# A nanobody against an Evansella DUF2524 family protein

A single histidine stood among the glutamines, asparagines, acidic residues and hydrophobic patches of a largely helical site on this DUF2524 family protein from Evansella. All structures and changes in binding described here were computed, not measured.

Target sequence: MTNSNYLHGAVEQIQQVITNAEEQLLESKKVEHNNAEEYTSAQVELEEANMQLDRMIHSANPDQRDQLIRLQQQLHQLQNKMILGL

Starting nanobody: QVQLQESGGGLVQPGGSLTLSCAASGYTFRRITIGWFRQAPGKENEGVAAINDYSGSTTYADSVKGRFTISRDNAKDTVYLRMNSLKPEDTAIYYCASNVFFTDDGSAARYWGQGTQVTVSS

The two are predicted to dock like this:
């Protein structure tokens, strides 16, 4: 119960980091963009979220692990896109 | 401090192949994602391919999908870009670069290699 509530809250926090990074990537592609600091901060927050997510996967029970692994795959793809500027 | 060194560039004919290497050193505190970029004369720098250090997942620009393959040898801290079916429009200086991370003084840094020339010409 307590682990499930903590895990749910942590997943929501990580999803917010991903959403913000996706927004900064979209903003960076606009002709009139000016988001360099926000873009960089989002990349740093993504890396911090990745480290937290990796720890959560290590301690997860089997029924939670698949969700966390899919979230990590989404996060890694976004990291790749942001590095390339795609 | 991260240091990146590219190698493997050269002159090839259209349809030919080359493999570039990016040797990384000096990073000791966390894993990083490496990307390949290229800049042709008179054009902006463009991202080509990246490989995630944690998962090995790969991402490619549409212009190179199916022709280029990025891979990583973790034992050698080296990332490779295998380029097949090369076209004249692939002619460029190719660079590898790290993701962005903060240095101790709070500034953001991305480390770039020195570049290696790839020329595709008859």
């Amino acid at each position: 119960m307590t682990n499930s509530n903590y895990l749910h809250g942590a997943v929501e926090q990580i999803q917010q980091v991903i959403t913000n990074a996706e927004e900064q990537l979209l903003e960076s592609k606009k002709v009139e963009h000016n988001n360099a600091e926000e873009y960089t901060s989002a990349q740093v927050e993504l890396e911090e979220a990745n480290m937290q997510l990796d720890r959560m996967i290590h301690s997860a029970n089997p029924d939670q692990r698949d969700q966390l692994i899919r979230l990590q795959q989404q996060l890694h793809q976004l990291q790749n896109k942001m590095i390339l500027g795609l | 401090q991260v240091q990146l060194q590219e190698s493997g560039g050269g002159l090839v004919q259209p349809g030919g192949s080359l493999t570039l290497s990016c040797a990384a050193s000096g990073y000791t505190f966390r894993r990083i994602t490496i990307g390949w970029f290229r800049q042709a004369p008179g054009k902006e720098n463009e991202g080509v391919a990246a490989i995630n250090d944690y998962s090995g997942s790969t991402t490619y620009a549409d212009s190179v999908k199916g022709r280029f393959t990025i891979s990583r040898d973790n034992a050698k801290d080296t990332v490779y870009l295998r380029m097949n079916s090369l076209k004249p429009e692939d002619t460029a200086i190719y660079y590898c670069a790290s993701n962005v991370f903060f240095t101790d003084d709070g500034s953001a840094a991305r480390y770039w290699g020195q570049g290696t020339q790839v020329t595709v010409s008859s």

Numbering ran sequentially along each chain, not by an antibody scheme. Every edit was made to the binder, and each variant was compared with the working design, the best so far.

## 1. p.Ala50Met

The CDR2 edit p.Ala50Met was expected to weaken the complex. Alanine rested against target Asn80 and Leu84; methionine also reached Ile83. Binder Phe101 gained target Gln43 while binder Phe102 lost target Val44, suggesting that the extra bulk shifted the fit.

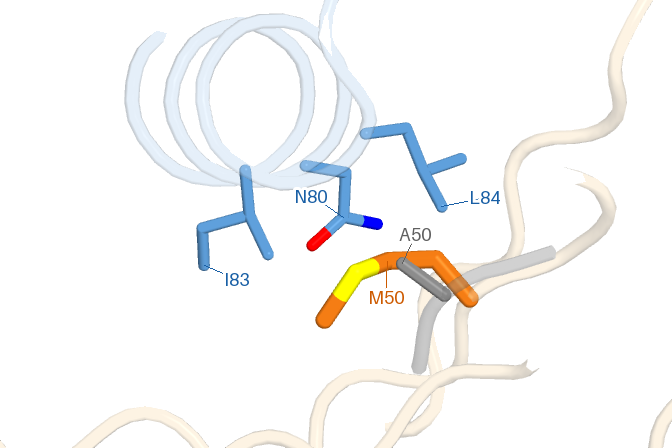
p.Ala50Met beside target Asn80, Ile83 and Leu84, with the old side chain gray, the new one orange and target residues blue. Each close-up shows one of several predicted models, with close polar atoms joined by dashes; some don't hold up in repeat predictions, and the text doesn't count them.

## 2. p.Ser57Gln

With p.Ser57Gln in CDR2, the predicted outcome was essentially no change. Both residues hydrogen-bonded to target Asn80 through the backbone, and the longer side chain added no contact.

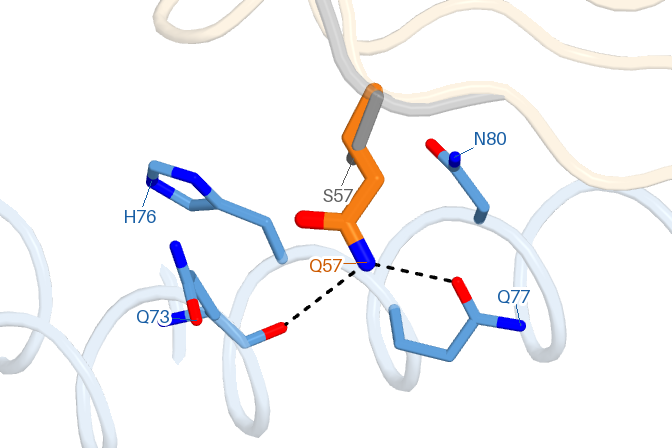
p.Ser57Gln with target Gln73, His76, Gln77 and Asn80.

## 3. p.Ala50Tyr and p.Tyr54Arg

Binding with p.Ala50Tyr and p.Tyr54Arg, both in CDR2, was likely far worse, and no reliable pose emerged. Binder Tyr54 had hydrogen-bonded to target Glu47 and packed against Asn50 and His76. Losing that ring or crowding binder position 50 could have been responsible.

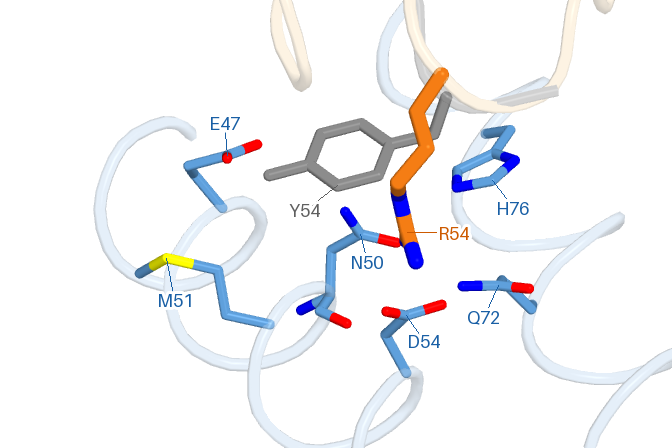
p.Tyr54Arg, overlaid on the earlier pose, near target Glu47, Asn50 and His76.

## 4. p.Ala50Lys

The p.Ala50Lys variant ranked far lower for predicted binding and could not be placed confidently. A long, charged side chain probably fitted poorly where alanine had met target Asn80 and Leu84.

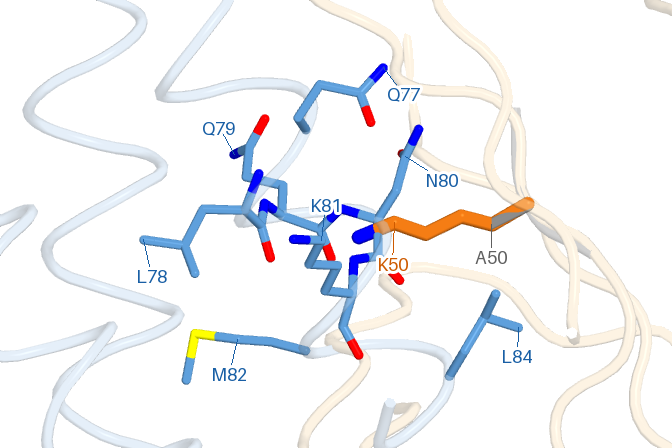
p.Ala50Lys, overlaid on the earlier pose, near target Asn80 and Leu84.

## 5. p.Thr103Tyr

In CDR3, p.Thr103Tyr was predicted to benefit binding and entered the working design. Threonine had made no consistent contact, whereas tyrosine hydrogen-bonded to target Glu47 and packed against it and Met51. A long ring with a polar tip plausibly suited this mixed surface. Binder Thr58 also gained a backbone hydrogen bond to target Gln77, and binder Ala61 met target Leu86.

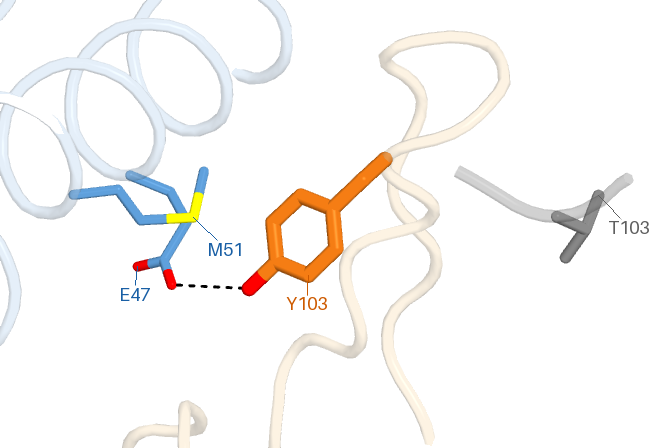
p.Thr103Tyr with target Glu47 and Met51, the old binder overlaid on the new pose.

## 6. p.Ser57Thr

In the predictions, p.Ser57Thr appeared neutral. Threonine kept the backbone bond to target Asn80 and added packing on Gln77, perhaps offset by binder Asn99 losing target Ile83.

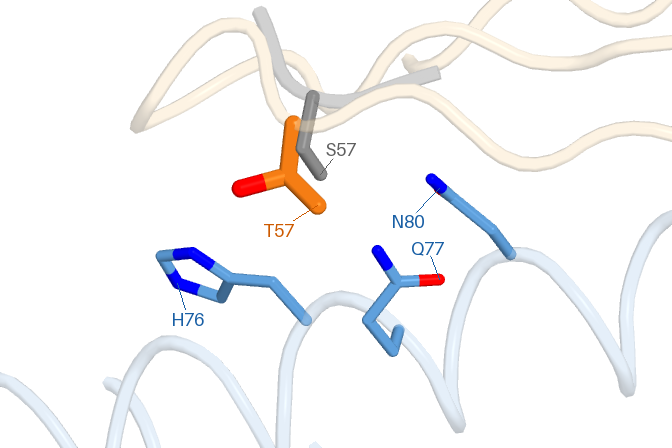
p.Ser57Thr with target His76, Gln77 and Asn80.

## 7. p.Arg31Lys and p.Asn99Gln

Together, p.Arg31Lys in CDR1 and p.Asn99Gln in CDR3 were expected to leave the complex about as strong. Arginine had only grazed target Glu47 and Met51, and lysine found no steady partner. Glutamine retained asparagine's packing on target Ile83 and added a hydrogen bond to Gln43, without evident net gain.

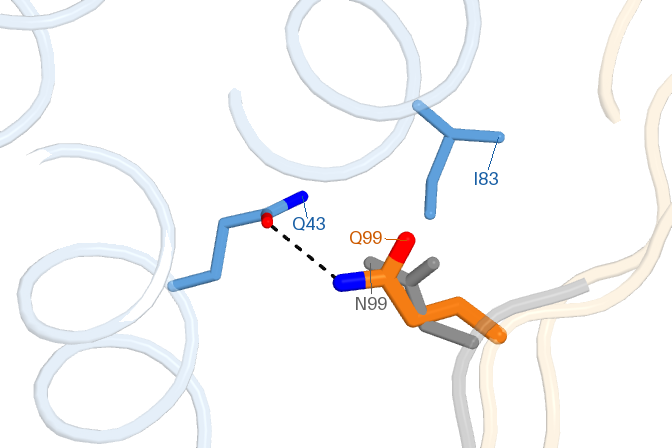
p.Asn99Gln with target Gln43 and Ile83.

## 8. p.Asn52Tyr

For p.Asn52Tyr in CDR2, the computed outcome was a steep decline, with no dependable pose. Asparagine had packed against target His76 and hydrogen-bonded to Gln79, an arrangement a bulky ring probably could not reproduce.

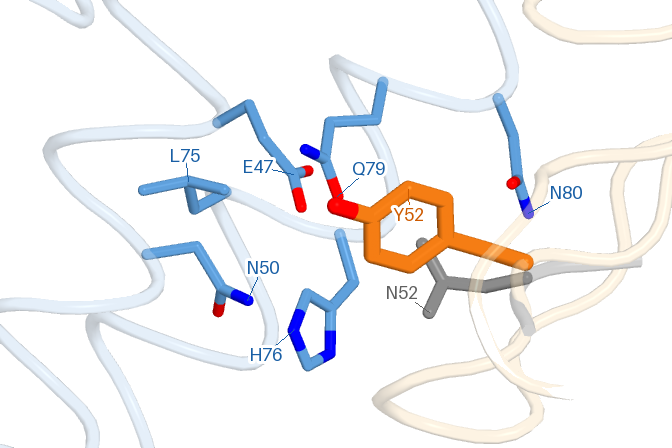
p.Asn52Tyr, overlaid on the earlier pose, near target His76, Gln79 and Asn80.

## 9. p.Thr33Ser and p.Asn99Gln

Binding with p.Thr33Ser in CDR1 and p.Asn99Gln likely matched that of the working design. Both positions kept their packing on target Ile83, which may explain the tolerance. Serine added a hydrogen bond to target Asn80, while glutamine's bond to Gln43 did not recur.

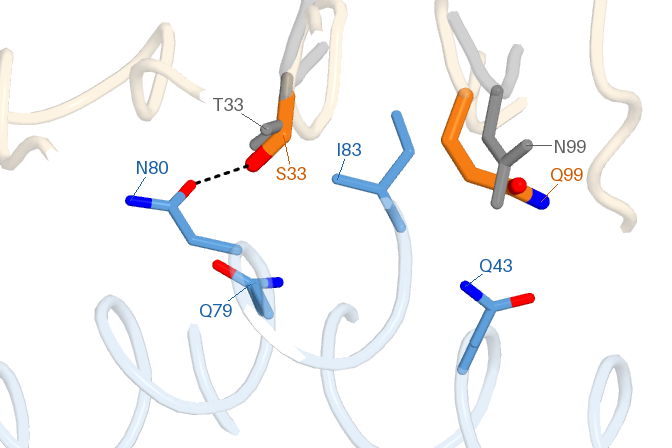
p.Thr33Ser and p.Asn99Gln with target Gln43, Asn80 and Ile83.

## 10. p.Asn52Leu

The p.Asn52Leu variant ranked far lower for modelled binding, without a trustworthy pose. Leucine is close to asparagine in size but cannot make its side-chain hydrogen bonds. Taken with the tyrosine result, this suggested that the site needed the small amide beside target His76 and Gln79.

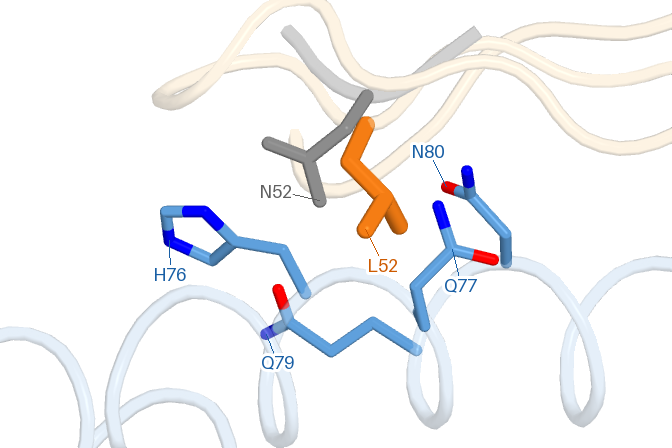
p.Asn52Leu, overlaid on the earlier pose, near target His76, Gln79 and Asn80.

## 11. p.Gly35Met and p.Tyr54His

Combining p.Gly35Met in CDR1 with p.Tyr54His was predicted to be strongly detrimental. Methionine packed on target Ile83, where glycine had skimmed Ile83 and Leu84. Binder Tyr54, by then packing only on target His76, gave way to a histidine that merely brushed it and Asp54. Binder Phe37 and Ala61 lost target Ile83 and Leu86, respectively. Crowding was plausible, but neither edit was tested alone.

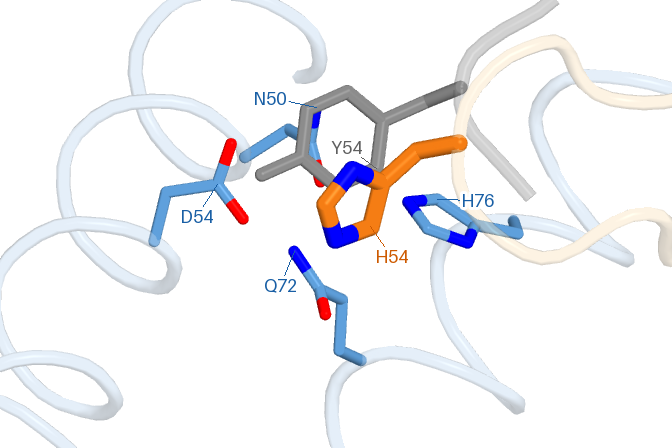
p.Tyr54His with target Asn50, Asp54, Gln72 and His76.

## 12. p.Tyr54Asn and p.Ser57Tyr

The pair p.Tyr54Asn and p.Ser57Tyr appeared to compromise predicted binding. Asparagine traded packing on target His76 for faint contact with it, Asn50 and Asp54. The new tyrosine lay against target His76 and Gln77 and kept the backbone bond to Asn80. Binder Arg110 gained packing on target Ile83, but binder Thr58 and Thr59 lost their hydrogen bonds to target Gln77. Either edit could have been the cause.

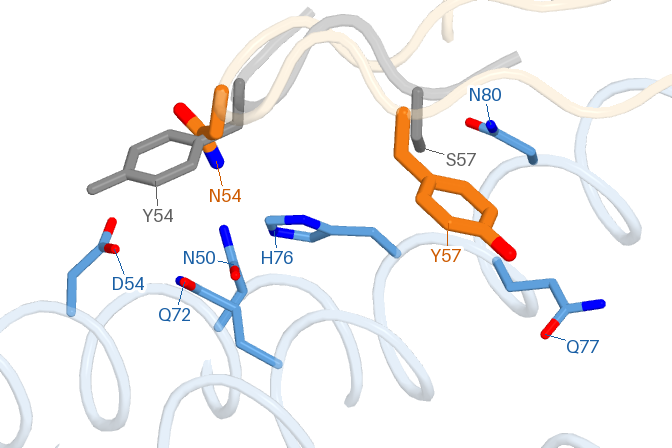
p.Ser57Tyr and p.Tyr54Asn with target Asn50, Asp54, His76, Gln77 and Asn80.

## 13. p.Ala108Gln

The CDR3 edit p.Ala108Gln was expected to leave binding about the same. Alanine had grazed target Thr40 and Val44; glutamine packed on Gln43 and Val44 and hydrogen-bonded to Gln43. The contacts did not explain why this brought no gain.

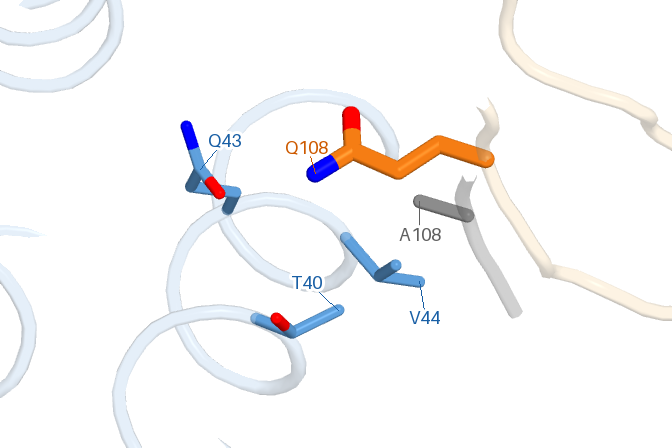
p.Ala108Gln with target Thr40, Gln43 and Val44.

## 14. p.Tyr54Glu

With p.Tyr54Glu, the predicted outcome was an improvement, and the edit was carried forward. Glutamate kept the packing on target His76 and hydrogen-bonded to Asn50 and Gln72, whose amides suit a carboxylate. Binder Arg31 gained a salt bridge with target Glu47 and a hydrogen bond to Gln79. These gains apparently outweighed the nearby like charge of target Asp54 and the loss of bonds from binder Thr58 and Thr59 to target Gln77.

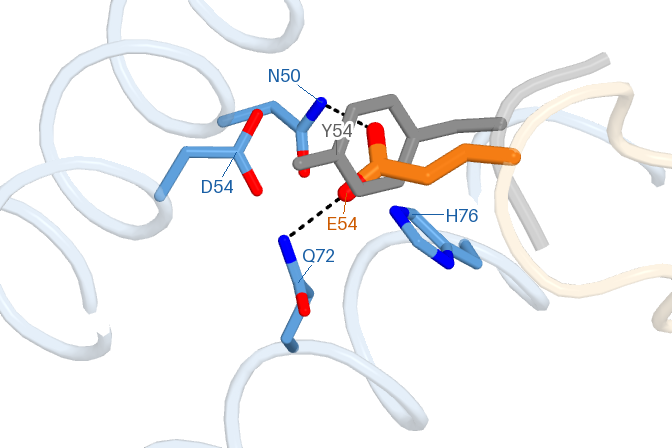
p.Tyr54Glu with target Asn50, Asp54, Gln72 and His76.

## 15. p.Ser57Ile and p.Ala108Val

Binding with p.Ser57Ile and p.Ala108Val was likely better, and both joined the working design. Isoleucine kept the backbone bond to target Asn80 and packed on Gln73. Valine turned a glancing contact with target Val44 into packing on it and Gln43, although binder Phe101 lost Val44. Both branched side chains may have filled gaps, but their contributions were not separated.

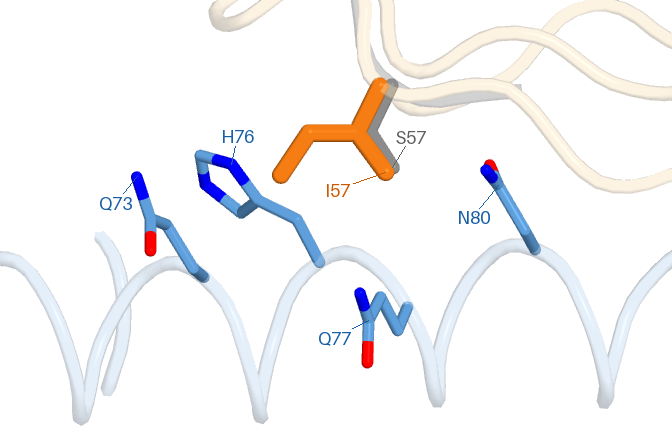
p.Ser57Ile with target Gln73, His76, Gln77 and Asn80.

## 16. p.Ser55Pro

The CDR2 variant p.Ser55Pro ranked lower for predicted binding. Serine had packed against and hydrogen-bonded to target His76; proline, which cannot donate a hydrogen bond, hardly reached it. Binder Asn52 also lost its packing on target His76, and binder Glu54 lost its bond to target Asn50 while moving away from Asp54. A new salt bridge from binder Arg31 to target Asp54 apparently did not compensate.

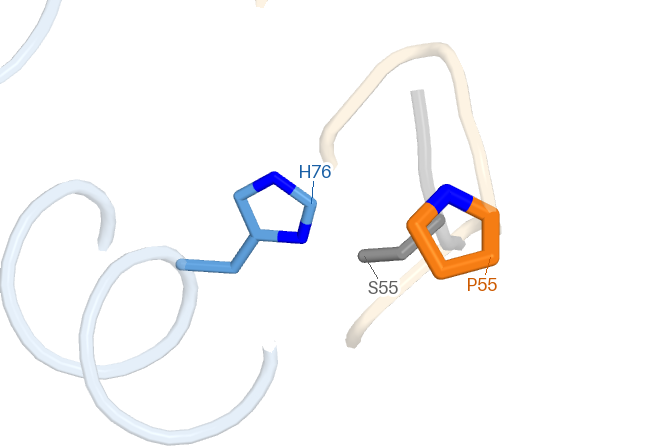
p.Ser55Pro with target His76.

## The resulting design

The best design, variant 15, carried p.Tyr54Glu, p.Ser57Ile, p.Thr103Tyr and p.Ala108Val. Its predicted binding was far better than the starting nanobody's, and its modelled interface was confident.

Final sequence: QVQLQESGGGLVQPGGSLTLSCAASGYTFRRITIGWFRQAPGKENEGVAAINDESGITTYADSVKGRFTISRDNAKDTVYLRMNSLKPEDTAIYYCASNVFFYDDGSVARYWGQGTQVTVSS

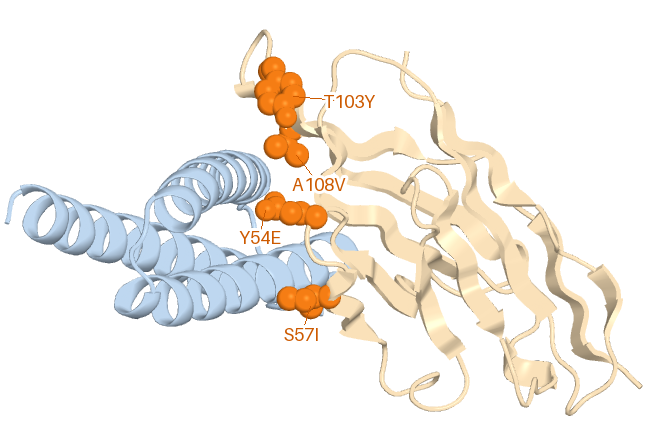
The whole final complex, with the target pale blue, the binder pale orange and side chains differing from the start as orange spheres.

## What the predictions favored

Around target His76, the predictions favored a polar CDR2: binder Asn52 bonding to target Gln79, binder Ser55 to target His76, and binder Glu54 to target Asn50 and Gln72. Binder Ala50 and Thr59 met target Asn80 and Leu84, while binder Thr33, Phe37, Asn99 and Arg110 surrounded target Ile83.

Binder positions 57 and 108 tolerated variation and did best with isoleucine and valine together. Tyrosine was favored at binder position 103, though its contacts did not persist: in the final model, binder Phe101 covered target Glu47 and Met51, and binder Arg30 formed the salt bridges with target Glu47 and Asp54.

The predictions argued against enlarging binder Ala50, replacing Asn52 with a hydrophobic or aromatic residue, or putting proline at position 55. Methionine at binder position 35 remained suspect, and extra hydrogen bonds alone were no guarantee of better predicted binding.